# Side-chain swaps in a minibinder against 7,8-dihydro-8-oxoguanine triphosphatase

A proline on a β-strand marks this site on 7,8-dihydro-8-oxoguanine triphosphatase from Bacillales. Leucines and aromatic residues lie around it, with polar and charged groups mixed in. The binder is a 70-residue helical miniprotein. All structures and binding outcomes here are computed, and none is measured.

Target sequence, possibly one domain of the protein: MFNYTICFIRQGDKLLLINRVKAPNMGLWNGVGGKLEPGETLLRGIAREIHEETGLTLSEASIQPAGVVRWVSGSYDSGMYVFYSELPEEQQQLATPLAVSEGILMWHNIAWVLDEQNEGVAHNLKYFLPDVLAGTYSLEHIFTYNDQDQLTDYRAEKLQPYAHTRP

Starting binder: MREKIEKLLDHFIERVEIEFLKQVLKELKEEYIEKALKSGSEDPVEEARKKAKKAIEQMEPDREDFSFLD

The two are predicted to dock like this:
Amino acid sequence: MFNYTICFIRQGDKLLLINRVKAPNMGLWNGVGGKLEPGETLLRGIAREIHEETGLTLSEASIQPAGVVRWVSGSYDSGMYVFYSELPEEQQQLATPLAVSEGILMWHNIAWVLDEQNEGVAHNLKYFLPDVLAGTYSLEHIFTYNDQDQLTDYRAEKLQPYAHTRP
Amino acid sequence: MREKIEKLLDHFIERVEIEFLKQVLKELKEEYIEKALKSGSEDPVEEARKKAKKAIEQMEPDREDFSFLD
């Protein structure tokens, strides 16, 4: 059971991303989300984070579970639940850039986000976000790091039945 | 009617293999029931079935047996 959630909110050809004022990923664009509170359920947690960070109130049923991301090293093995939500194109778009307590919100073109030369987004987005945007929600995206927190491997595997395996 | 929808959803949830999806469907169960009852549909049970079936097919696409969804 992971303690972190992330959601990618799409409207048209843009994603709503946050550039956070604190680590991890300080100064990089990433999805909205955060740590679950004690006793908090998955959908309640991500809906709360979305509301706190963006002001948007999304119904829990509109928030698609979209897989998991793991980060693994010799000293840690953790992860986050990935969610995806697509806003109706006719809905009034949240005005951005918008300064919030956690950082800056902005709509970014998906093409810009996924550009191979783009260094302004969290490093793992280019690996897993294409699957999420294509509607492939059944994957576990595994990022392996060395003792200096440098990425050494990425693989995507089918989500395992019943439980996550921990070393 | 509520009870019939609930039993259908419990049947589906029990058979979900991916723990992430099972937890999500448990959290959504009451909302699926309420939406189906308020839908104005001729068959609220079928409305609930469609939503849960779609969620399961999206997250367990390589599953060998989907007959429990029928």

In the starting model, binder helix 2 lies across the target's Pro65, Leu42 and Leu43. The preceding loop meets the target's Leu159–Tyr162 stretch, and helix 3 reaches Pro65 and Tyr137. Each candidate makes one swap in the parent sequence, meaning the best design so far, and is compared with it.

## Lys50Glu

Predicted binding strength for the Lys50Glu variant seems about level with the parent sequence. Neither residue at this helix 3 position makes a steady target contact, which probably explains why reversing the charge matters so little. Elsewhere, binder Glu19 loses its contact with target Tyr162. The swap is not kept.

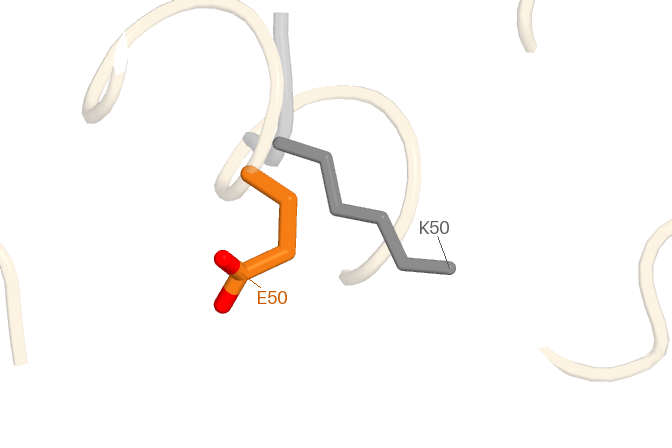
Lys50Glu, with the old side chain gray and the new one orange; target residues, blue in these close-ups, are too distant to be drawn here. These views use one predicted model apiece and draw its polar contacts as dashes; the text counts only contacts that most of the models share.

## Val24Leu

With Val24Leu, predicted target binding is greatly diminished. The binder's Val24, in helix 2, rests against target Leu43 and Pro65, whereas the variant has no reliably modelled placement. Leucine is also hydrophobic but reaches farther, so it may hold the helix off a surface that valine fits closely. Val24 stays.

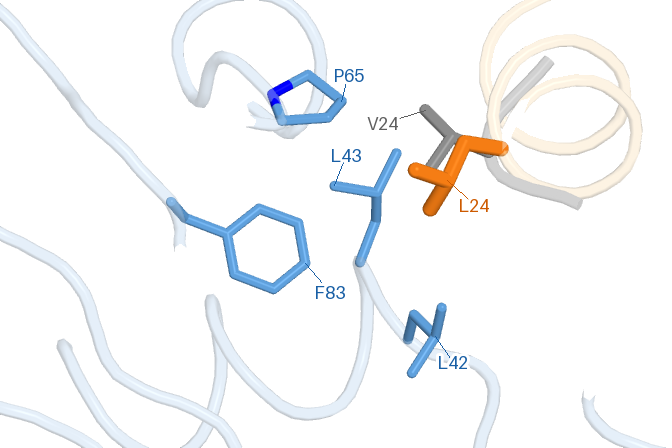
Val24Leu beside target Leu42, Leu43, Pro65 and Phe83.

## Phe20Leu

Phe20Leu falls far short of the parent sequence in predicted binding. The binder's Phe20, early in helix 2, lies against target Leu42, Pro65, Gly67, Val68, Tyr81 and Phe83. With leucine, the binding geometry becomes uncertain. A smaller aliphatic side chain probably cannot cover this broad patch as a flat ring does, and the swap is dropped.

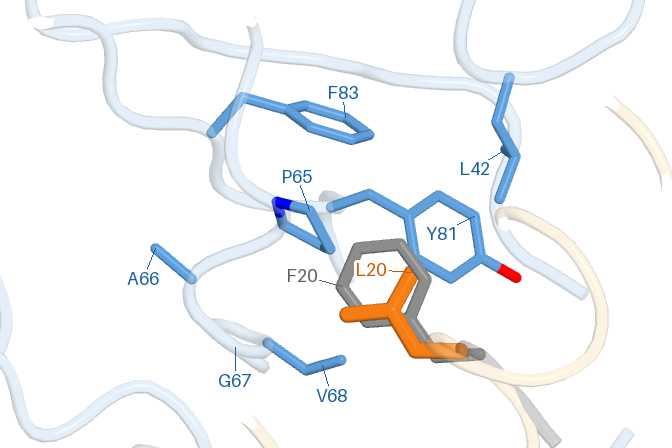
Phe20Leu among target Leu42, Pro65, Gly67, Val68, Tyr81 and Phe83.

## Glu19Lys

Binding for the Glu19Lys variant is predicted to be weaker than for the parent sequence. Glu19, at the start of binder helix 2, contacts target Tyr162. Lysine keeps that contact and adds Met1 and Thr165, but binder Glu27 loses its hydrogen bond to target Thr41. The wider reach may come with a shift of the helix that costs more than it gains. Glu19 is retained.

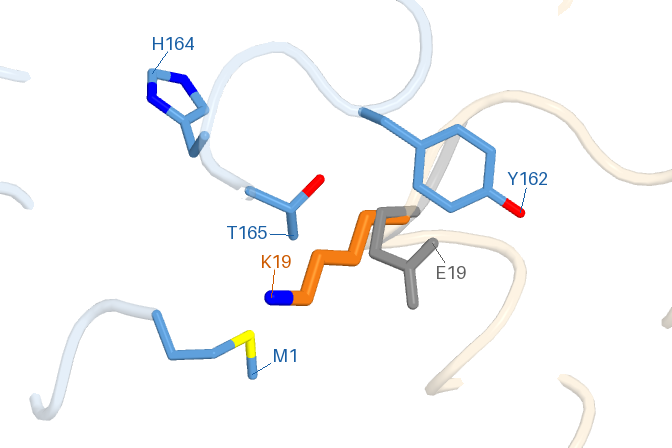
Glu19Lys with target Met1, Tyr162, His164 and Thr165.

## Glu17Asp

Glu17Asp diminishes predicted binding. In the loop before helix 2, binder Glu17 forms a backbone-to-backbone hydrogen bond with target Tyr162, while aspartate only grazes Pro161. The charge is unchanged, so the shorter side chain may alter how the loop sits. The parent sequence stands.

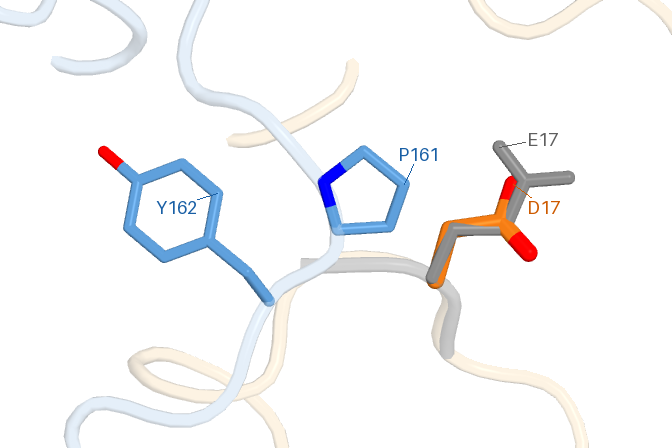
Glu17Asp next to target Pro161 and Tyr162.

## Leu28Phe

Leu28Phe underperforms the parent sequence by a wide margin in predicted binding. Leu28, in binder helix 2, nestles against target Leu43, Glu60 and Ala61. The phenylalanine variant cannot be placed with confidence, which suggests that a rigid ring is too bulky or the wrong shape for this spot. Leucine is kept.

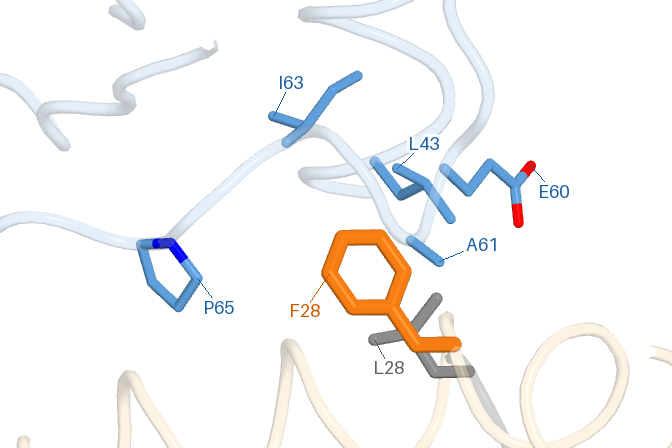
Leu28Phe near target Leu43, Glu60, Ala61, Ile63 and Pro65.

## Val24Trp

Predicted binding strength for the Val24Trp variant seems far lower than for the parent sequence. Valine's fit against target Leu43 and Pro65 gives way to an uncertain complex. Both larger hydrophobic residues tried here fare poorly, pointing to limited room beneath the helix. The swap is discarded.

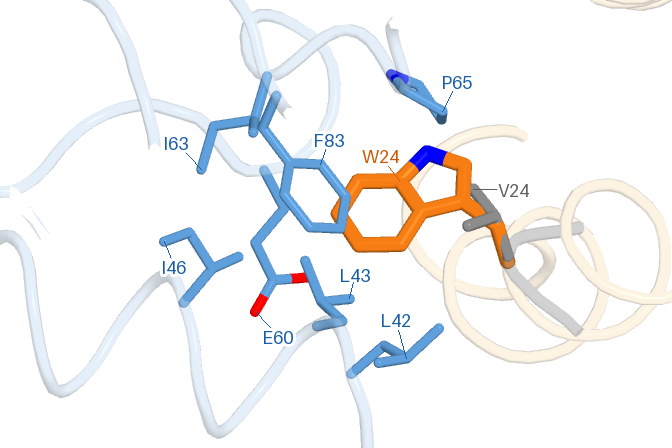
Val24Trp with target residues including Leu42, Leu43, Pro65 and Phe83.

## Glu57Leu

With Glu57Leu, predicted binding is enhanced. Neither side chain at this helix 3 position touches the target steadily. Binder Glu27 gains a hydrogen bond to the backbone of target Arg44, while binder Glu31 and Met59 lose their contacts with target Ala61 and Tyr137, respectively. These mixed changes do not clearly explain the gain, though an indirect effect on the binder's helices is possible.

This candidate becomes the parent sequence. In its model, binder Glu17 rests on target Pro161 and binder Glu19 on target Thr165.

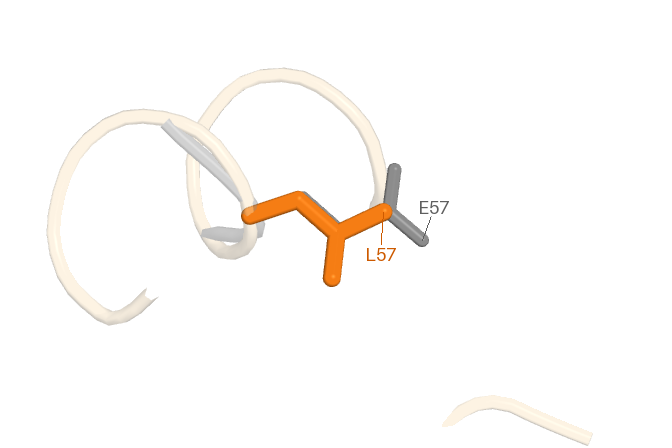
Glu57Leu, with no target residue near enough to be drawn.

## Ile18Tyr

Ile18Tyr is predicted to bind far less well than the new parent sequence. Binder Ile18, in the loop before helix 2, makes a nonpolar contact with target Leu159. Tyrosine leaves the complex without a dependable arrangement, perhaps because its long ring and hydroxyl do not fit where a compact, branched side chain does. Ile18 remains.

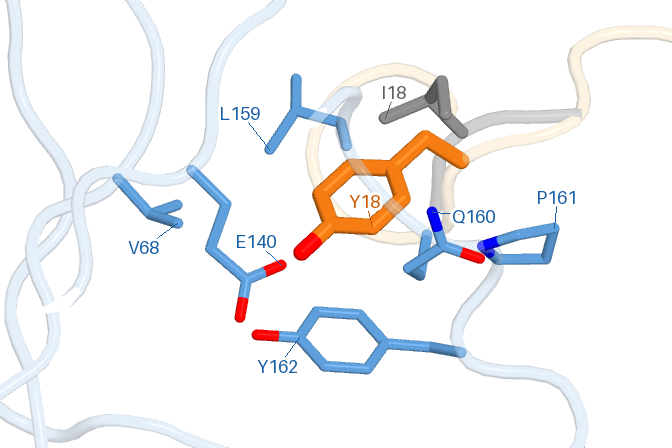
Ile18Tyr with target Val68, Glu140 and Leu159 through Tyr162.

## Phe20Lys

Computed binding strength for the Phe20Lys variant is far lower than for the parent sequence, and its position on the target is unresolved. The swap removes the ring from the target patch around Pro65, Tyr81 and Phe83 and offers a charge to a mostly nonpolar surface. Since leucine also fares poorly, ring size and shape probably matter as well as hydrophobicity. Phe20 stays.

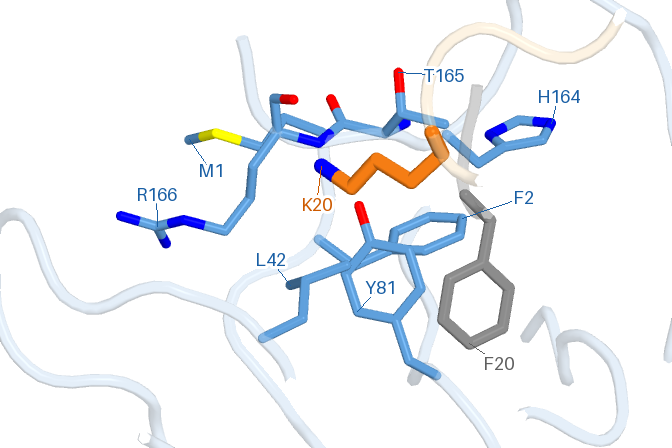
Phe20Lys laid onto the parent's pose, with target residues including Met1, Phe2, Leu42 and Tyr81.

## Glu17Lys

Glu17Lys sharply diminishes predicted binding. The binder's glutamate lies against target Pro161, but the lysine variant yields no trustworthy placement. Charge reversal may contribute, although a contact with proline does not explain a preference for an acid. The swap is not adopted.

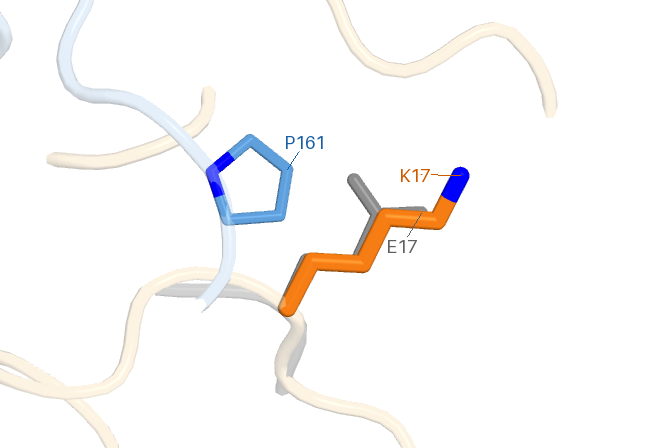
Glu17Lys beside target Pro161.

## Gln58Ser

Gln58Ser underperforms the parent sequence in predicted binding. Gln58, in binder helix 3, leans on target Tyr137. Serine gives up that contact and forms a hydrogen bond to target Gln64. The new bond apparently does not make up for the longer side chain's packing against the ring, so glutamine is kept.

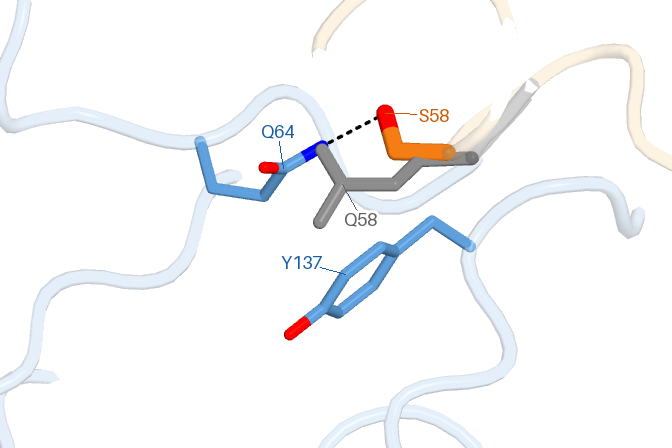
Gln58Ser with target Gln64 and Tyr137.

## Glu17Tyr

Predicted binding strength for the Glu17Tyr variant seems far below that of the parent sequence. An aromatic ring can stack on proline, yet replacing the glutamate that touches target Pro161 leaves the complex poorly defined. With aspartate, lysine and tyrosine all less favorable, this loop position may need both glutamate's length and its charge. Glu17 is retained.

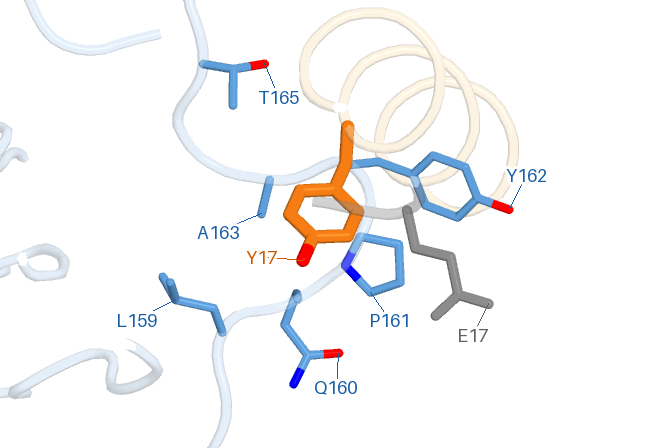
Glu17Tyr laid onto the parent's pose, with target Leu159 through Ala163 and Thr165.

## Val24Leu on the Glu57Leu background

Val24Leu again greatly diminishes predicted binding. As before, valine sits against target Leu43 and Pro65, and the leucine variant has no convincing placement. The apparent size limit thus holds with either residue at binder position 57, and the parent sequence is unchanged.

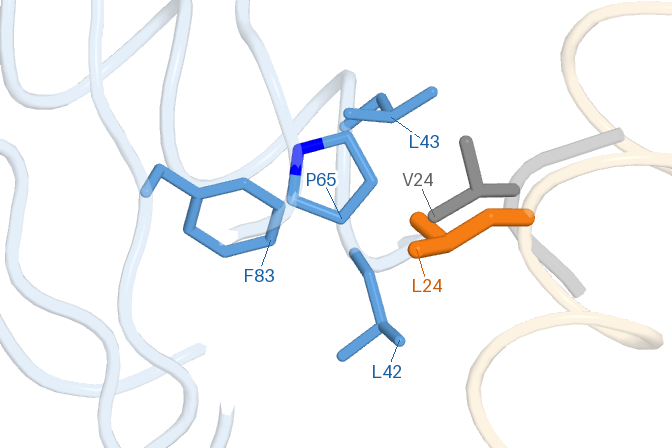
Val24Leu near target Leu42, Leu43, Pro65 and Phe83.

## Glu19Leu

Glu19Leu trails the parent sequence in predicted binding. Leucine keeps glutamate's contact with target Thr165 and adds Tyr162, while binder Met59 regains target Tyr137. However, binder Glu27 loses its hydrogen bonds to target Thr41 and the Arg44 backbone. Both replacements at position 19 add local contact and lose the Thr41 bond, suggesting that this position influences how helix 2 is seated. The swap is dropped.

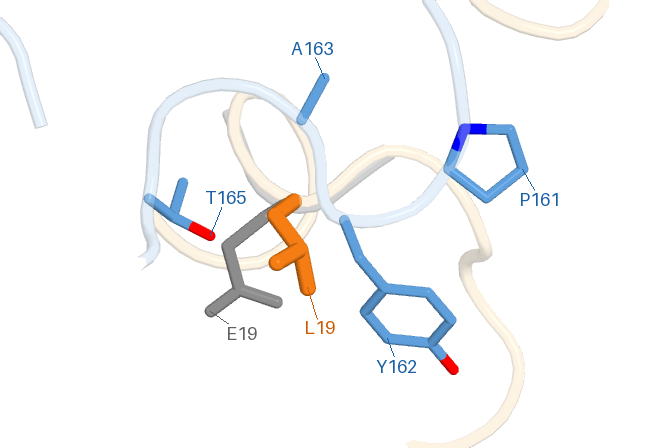
Glu19Leu with target Pro161, Tyr162, Ala163 and Thr165.

## Ala55Leu

Predicted binding strength for the Ala55Leu variant seems higher than for the parent sequence. Ala55, in binder helix 3, makes no steady target contact, whereas leucine reaches target Pro65. Binder Gln58 also gains a hydrogen bond to target Gln64 while still touching Tyr137. Leucine probably fills spare space beside the proline and extends the nonpolar interface. This candidate becomes the parent sequence, carrying Glu57Leu with it.

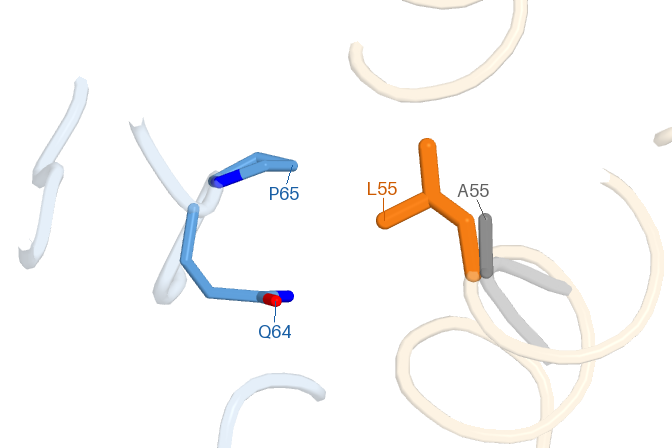
Ala55Leu beside target Gln64 and Pro65.

## Glu27Ile

With Glu27Ile, predicted binding is greatly diminished. Glu27, in binder helix 2, lies against target Thr41, Leu42 and Leu43, and hydrogen bonds to Thr41 and the backbones of Leu42, Leu43 and Arg44. This arrangement suggests a carboxylate capping the start of a target helix, where backbone NH groups are exposed.

Isoleucine's side chain cannot accept these bonds, and the variant has no well-defined placement. Removing the like charge near target Glu60 apparently does not compensate. Glu27 stays.

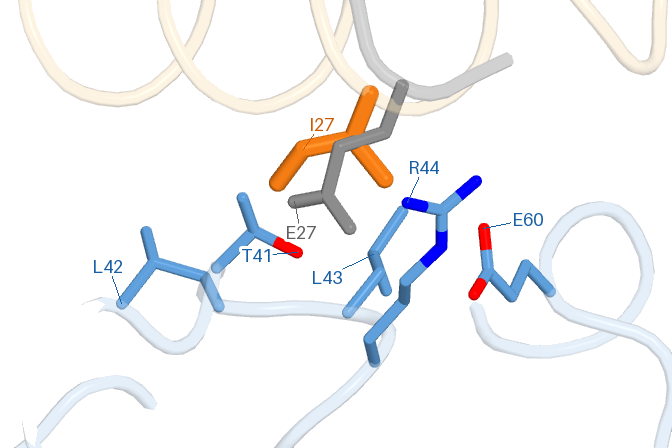
Glu27Ile with target Thr41, Leu42, Leu43, Arg44 and Glu60.

## The resulting design

The best design overall is Ala55Leu/Glu57Leu. It is predicted to bind far better than the starting binder, and its interface is modelled with confidence.

Final binder: MREKIEKLLDHFIERVEIEFLKQVLKELKEEYIEKALKSGSEDPVEEARKKAKKLILQMEPDREDFSFLD

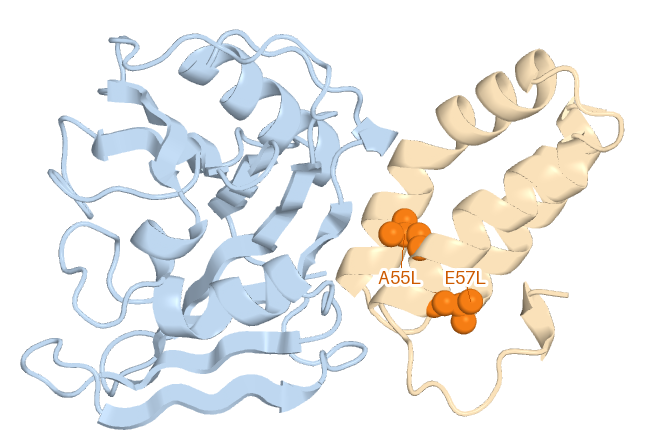
The whole final complex, with the target pale blue, the binder pale orange and the side chains of Ala55Leu/Glu57Leu as orange spheres.

## What the predictions favor at this site

The predictions favor a closely fitted nonpolar face on binder helix 2. This means phenylalanine at position 20 for the target patch around Pro65, Tyr81 and Phe83, a small valine at 24 against Leu43 and Pro65, and leucine at 28 against Leu43 and Ala61. Glutamate at binder position 27 supplies the polar anchor, bonding to target Thr41 and the helix backbone that follows it.

On binder helix 3, the models prefer leucine at 55 to reach target Pro65, and glutamine at 58 to engage both Gln64 and Tyr137. Leucine at 57 is also favored, for reasons the contacts leave unclear. Toward the target's C-terminal loop, binder Glu17, Ile18 and Glu19 are preferred over every replacement tried.

The predictions argue against extra bulk at binder positions 18, 24 and 28, against removing the ring at 20 or the carboxylate at 27, and against local gains in contact that cost Glu27 its hydrogen bonds.